# A minibinder against a DUF3846 domain-containing protein

A cysteine on a β-strand lay within the binding site of the DUF3846 domain-containing protein from Hyphomicrobiales, offering a partner both backbone hydrogen bonds and a small, sulfur-bearing side chain. A 67-residue minibinder met this site with its helix 1 and strand 3.

Target sequence: MVRANTAYVLDPETTIFKPVELQVDLGIRPLYAIIGCRLLEVVRFDERHTLFVDEEGLQDGLTAFTIFEGFPQPIAGKIVLVGGDGSTPYTSPLISLEDVAKHFKCCRPVLDPVFAKADEISPGGIIIAGALAGLQCRIERRAPTLVEGEA

Starting binder: GIRTLRVPAKMTSKEGNSKYRVIEMNVDADDEEAVAKAIGKAVLQHILAFLEQPEDTSMTVKFKFVN

The two are predicted to dock like this:
């Protein structure tokens, strides 16, 4: 018999926030697979809920990230919410997908190349593709998109 | 050889007021992969600071070697 609990998964790249099944007897392995990371970090959501995130998510370059209300740093990559204090076995969340989502904002950096004229080129401005001189940057910010999953 | 890569960022409010940040890094200017990585790290640091600004703020980042 396979026991399964629900977890909530947020993907800031797609903004999709949905429930998934976790097999209880697999411990932390499904979390590594979902997030795609080498090292998990535990972040407290509240008294009864825990977030798992990629501890090294900001080290591998600029990706989509999440702002978690009250947390001092952006969180790169996918986020998994479970019930409990982070110990196995995890429990299903006691809070609705909608109520959790209120604390997150998905952010996607948008970078547009700026090319210089020949007389404005610095040594670094022609490093990769012609006369690249810089980037115009903006941040797209969106609330999570709630998707009904396998209840 | 090793050179200083200067990565200034200009953040401009909707009203036209500007704030500036500068990141400088020493990098082997002949190593294209190292230069690309240094630029990426500097841009990420600027993005983190940019998140503290109002949502209608724009940012431009430039790259140049100095010395």
């Amino acid at each position: 018999m396979v026991r399964a609990n629900t977890a909530y998964v947020l993907d800031p790249e797609t903004t999709i926030f949905k429930p998934v099944e976790l097999q209880v007897d697999l411990g932390i392995r499904p979390l590594y697979a979902i997030i795609g990371c080498r090292l998990l970090e535990v972040v407290r959501f509240d008294e009864r809920h825990t977030l798992f995130v990629d501890e090294e998510g900001l080290q591998d370059g600029l990706t989509a990230f999440t702002i978690f209300e009250g947390f001092p740093q952006p969180i790169a990559g996918k986020i998994v919410l479970v019930g409990g204090d982070g110990s196995t076995p995890y429990t299903s969340p006691l809070i609705s997908l909608e109520d959790v989502a209120k604390h997150f904002k998905c952010c996607r950096p948008v970078l547009d190349p700026v090319f210089a004229k020949a007389d404005e080129i610095s040594p670094g401005g022609i490093i990769i593709a012609g006369a690249l001189a810089g980037l115009q940057c903006r941040i797209e910010r969106r609330a999570p998109t709630l998707v009904e999953g396998e209840a | 050889g090793i050179r200083t890569l200067r990565v200034p960022a200009k953040m401009t409010s909707k009203e036209g007021n500007s704030k500036y940040r500068v990141i400088e890094m020493n990098v082997d200017a002949d190593d294209e992969e190292a230069v690309a990585k240094a630029i990426g790290k500097a841009v990420l640091q600027h993005i983190l600071a940019f998140l503290e600004q109002p949502e209608d703020t724009s940012m431009t980042v430039k790259f140049k070697f100095v010395n």

All structures, and every gain, loss or tie described here, were computed rather than measured. Each design was made from the best variant so far, called the baseline, and compared with it.

## 1. F50A

Given F50A, the binder was predicted to bind better. Its helix 1 phenylalanine had rested against target R138 and I139, whereas alanine only grazed I139 and R141. Nearby, binder L51 exchanged target F65 for C107, and binder L44 picked up that F65, suggesting that removing the ring let the helix settle differently. The mutation was kept.

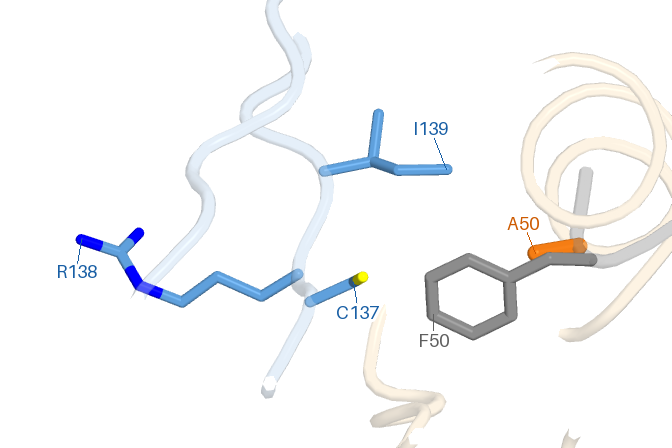
F50A beside target C137, R138 and I139, with the old side chain gray, the new one orange and target residues blue. Each close-up shows one of several predicted models, with close polar atoms joined by dashes; some don't hold up in repeat predictions, and the text doesn't count them.

## 2. V61I

V61I was a predicted improvement. On strand 3, both residues made the same backbone hydrogen bond with target L135. The gains lay elsewhere: binder I39 reached target I128, and the backbone of binder A50 bonded to target R141. The extra methyl group may have adjusted the fit indirectly while preserving the β-branching that suits a strand. It was carried forward.

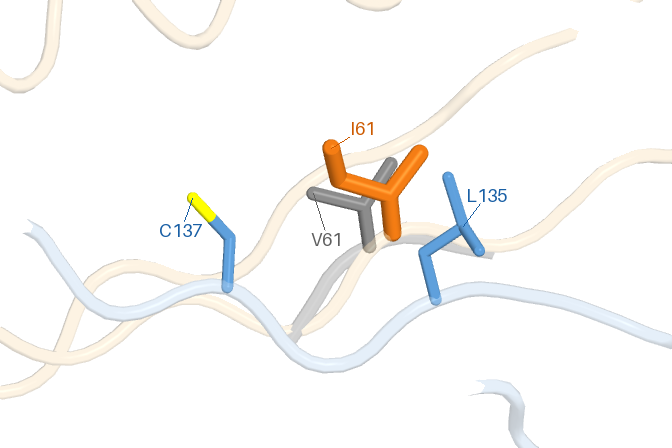
V61I with target L135 and C137.

## 3. V43F and M59V

The V43F/M59V mutant was expected to bind far less avidly than the baseline. Binder V43, on the helix, had touched target L62 and L135, while binder M59, on strand 3, had hydrogen-bonded to target Q136 and C137 and lain against the cysteine. The mutant could not be placed reliably on the target. Crowding by the ring and lost reach at position 59 were both plausible causes, and the pair was dropped.

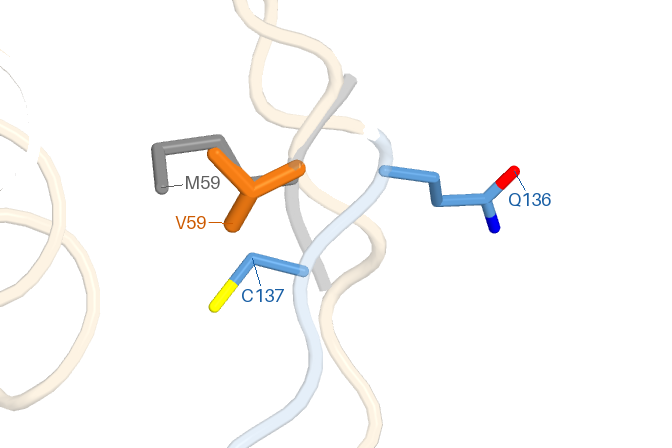
M59V with target Q136 and C137.

## 4. I47V and L51D

Variant I47V/L51D was computed to lower affinity sharply. In the baseline helix, I47 had contacted target P109 and C137, and L51 had nestled among target F65, P74, C107 and I139. No trustworthy complex emerged for the variant, which was set aside. Burying a carboxylate in that nonpolar patch would probably be costly, although the shortening at position 47 may also have contributed.

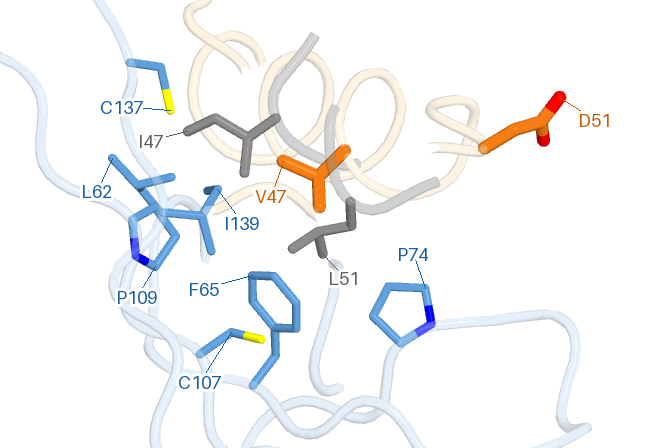
I47V and L51D among target L62, F65, P74, C107, P109, C137 and I139.

## 5. E52M and T57L

After E52M and T57L, modelled binding was tighter. Neither original residue had held a steady contact. Methionine now extended from the helix onto the target loop at P72, Q73 and P74, while leucine on strand 3 lay against target I139 and paired with its backbone. Either the loop contact or the longer strand pairing could have supplied the gain, and both mutations entered the baseline.

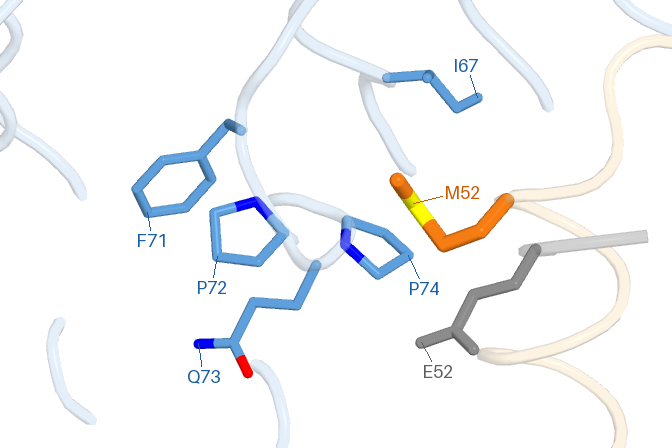
E52M near target I67, F71, P72, Q73 and P74.

## 6. L57Q

Between the baseline and L57Q, neither was predicted to be the better binder. Glutamine preserved both the packing and the backbone bond with target I139, so this position apparently did not require a purely nonpolar side chain. Binder S58 gained a hydrogen bond to target Q136, and binder A50 lost touch with I139. Leucine stayed.

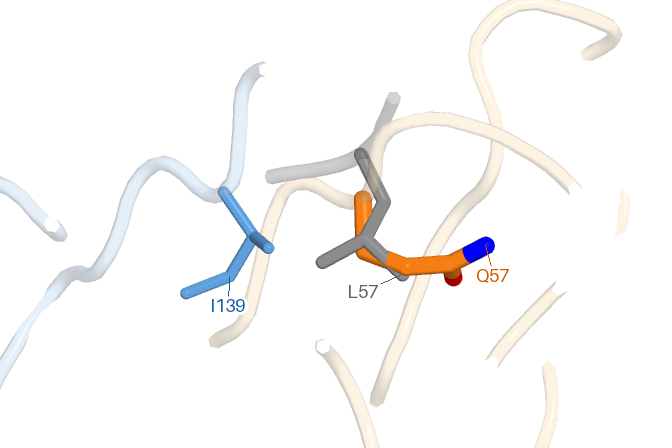
L57Q beside target I139.

## 7. L51F

With L51F, the binder was expected to bind far worse. The ring retained leucine's target neighbours (F65, I67, P74, C107 and I139) and added P109, and the backbone bond to target R141 survived. However, binder A50 and M52 lost their respective contacts with target I139 and P74. The bulkier, stiffer residue may have wedged this part of the helix outward, and it was not adopted.

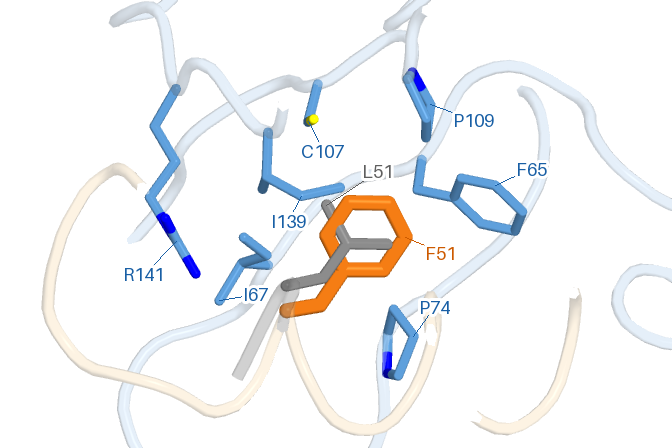
L51F among target F65, I67, P74, C107, P109, I139 and R141.

## 8. M52K

M52K was a wash in predicted binding. At this helix position, lysine gave up target P72 and Q73 but still touched P74, presumably through the hydrocarbon part of its side chain. Broad coverage of the loop therefore seemed dispensable. The baseline retained methionine.

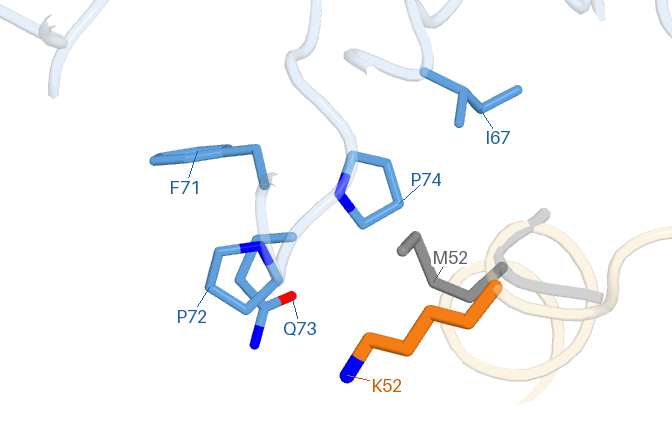
M52K near target P72, Q73 and P74.

## 9. E55G and K64R

The E55G/K64R mutant was expected to bind about as avidly as the baseline. Glycine maintained the binder loop's backbone hydrogen bond to target R141, an interaction needing no side chain. On strand 3, arginine merely brushed target G124, G125 and I126, where lysine had made no lasting contact. Binder D56 lost its salt bridge to R141 and binder A50 its contact with target I139, without evident net cost. Neither mutation was kept.

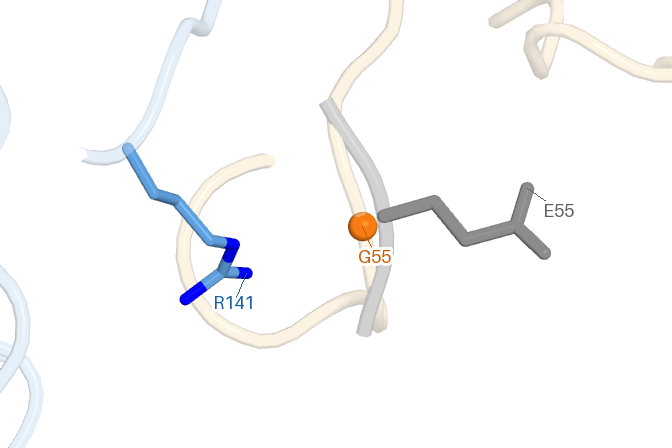
E55G beside target R141.

## 10. F63I and F65Y

Variant F63I/F65Y was computed to preserve affinity. On strand 3, F63 had covered target L132 through L135; isoleucine held on to L132, G134 and the backbone bond with A133. Binder position 65, previously unengaged, formed a backbone bond with target G124 as tyrosine. Isoleucine may have sufficed, or the new bond may have offset the reduced packing. The baseline stood.

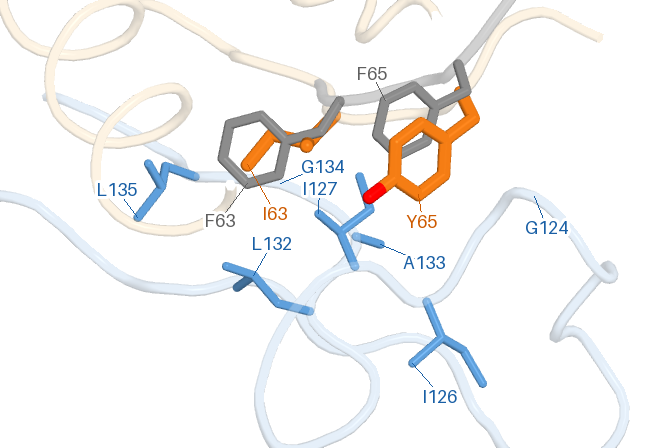
F63I and F65Y with target G124, I126, I127 and L132 through L135.

## 11. T60G

After T60G, modelled binding was much as before. Threonine on strand 3 had hydrogen-bonded to target Q136, whereas glycine made only glancing contact with L135 and Q136. That bond seemed to contribute little, as is common when water can satisfy the same polar groups. Threonine remained.

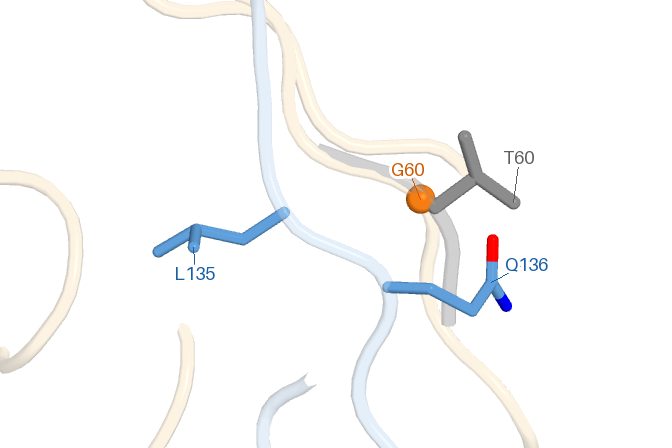
T60G with target L135 and Q136.

## 12. R3S

Of the baseline and the R3S variant, neither had the edge in predicted affinity. Arginine on strand 1 had only skimmed target G124, and serine made no persistent contact, consistent with a peripheral position. The mutation was not carried forward.

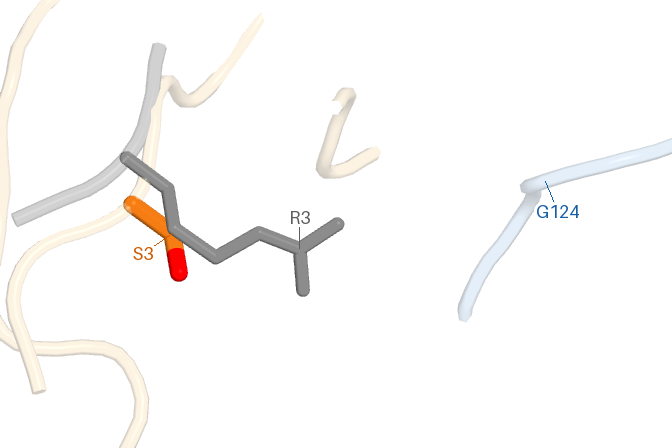
R3S near target G124.

## 13. I39W and I47L

Given I39W and I47L, both in the helix, the binder was predicted to bind worse. Tryptophan traded target I128 for L132 and L135. Binder I47 had spanned target L62, P109, L111 and C137, but leucine reached only P109. Binder L48, A50 and F63 also lost contacts with target F65, I139 and L135, respectively. Altered branching, intrusion by the indole or both may have disturbed the fit, and the pair was discarded.

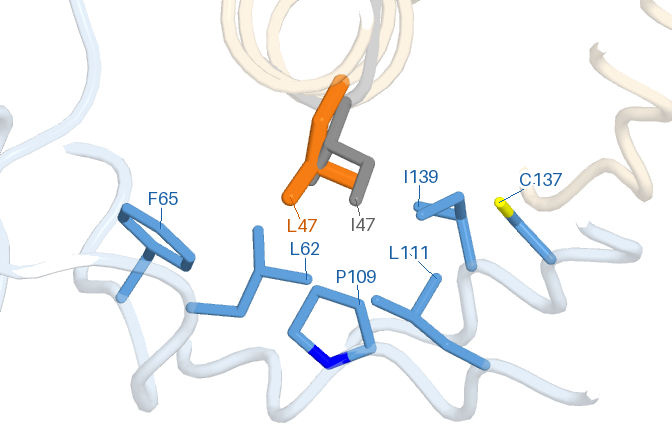
I47L among target L62, F65, P109, L111, C137 and I139.

## 14. D56M and K62L

D56M with K62L was a computed improvement. In the binder loop, aspartate had touched target E140 and formed a hydrogen bond and salt bridge with R141; methionine made only a backbone hydrogen bond to R141. On strand 3, position 62 scarcely met target A133 and G134 before or after. Binder F65 gained target I128, while binder A50, L51 and E55 lost contacts with target I139, I67 and R141, respectively. These contacts did not explain the gain. Both mutations were kept.

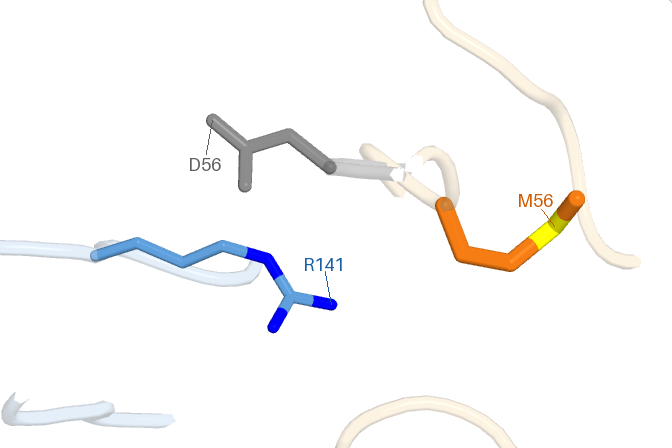
D56M beside target R141, with the old binder laid onto the new pose.

## 15. M59F and T60K

The M59F/T60K mutant was expected to bind less avidly than the baseline. On strand 3, phenylalanine kept methionine's interactions with target Q136 and C137 and added I139. Lysine exchanged the hydrogen bond to target Q136 for contact with V114, and binder S58 reached target R138. Ring bulk or the added charge may have outweighed the extra packing, though the contacts left the cause unclear. The baseline was unchanged.

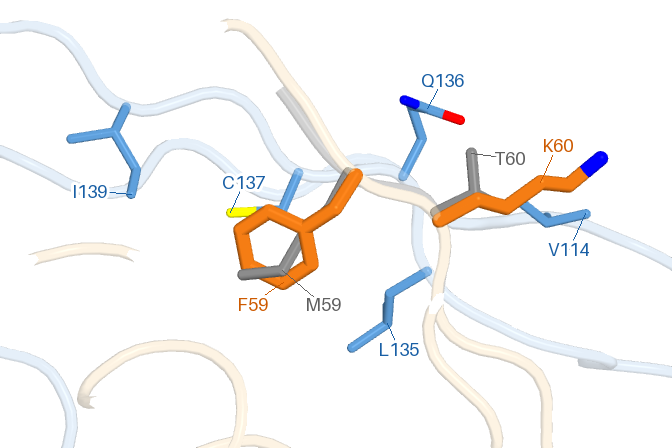
M59F and T60K with target V114, L135, Q136, C137 and I139.

## 16. F63A

Variant F63A was predicted to lower affinity greatly. The strand 3 phenylalanine had lain across target I128 and L132 through L135, with a backbone bond to A133. Alanine lost all of this and only grazed target I126. Binder L51 and F65 also parted from target C107 and I128, respectively, suggesting that a substantial side chain here steadied the wider interface. Phenylalanine was retained.

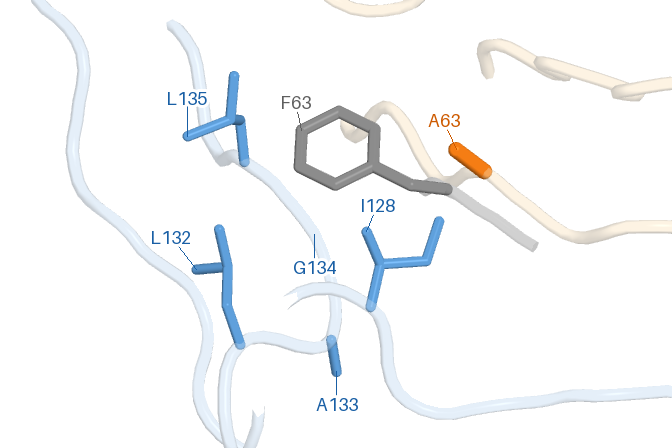
F63A with target I128, L132, A133, G134 and L135.

## The resulting binder

Design 14 was the best overall, with far better predicted binding than the start and a confidently modelled interface. It carried F50A, E52M, D56M, T57L, V61I and K62L.

Final binder: GIRTLRVPAKMTSKEGNSKYRVIEMNVDADDEEAVAKAIGKAVLQHILAALMQPEMLSMTILFKFVN

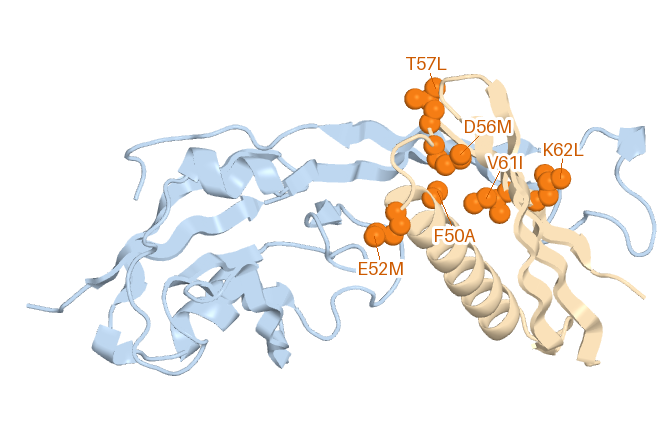
The final complex, with the target pale blue, the binder pale orange and side chains that differ from the start as orange spheres.

## What the target asked of a binder

The predictions favored a strand paired with the target's backbone beside a closely fitted nonpolar helix. Binder positions 57, 59, 61 and 63 bonded to target I139, C137, L135 and A133, respectively. Position 57 accepted leucine or glutamine, 61 preferred isoleucine to valine, and 63 appeared to need a sizeable hydrophobic group. Methionine remained the best-supported choice at 59, although its replacements were tried only alongside other mutations.

On the helix, the favored arrangement placed leucine at 51 among target F65, P74, C107 and I139, with a small residue at 50. Isoleucine at 47 had the broadest contacts of the residues modelled there, though its effect was never isolated, and methionine or lysine served at 52. The binder's polar contacts from T60 and D56 seemed expendable.

The clearest changes to avoid were phenylalanine at 51 and alanine at 63. Aspartate at 51 and aromatic residues at 39, 43 or 59 were also suspect, each having appeared in a pair with weaker predicted binding.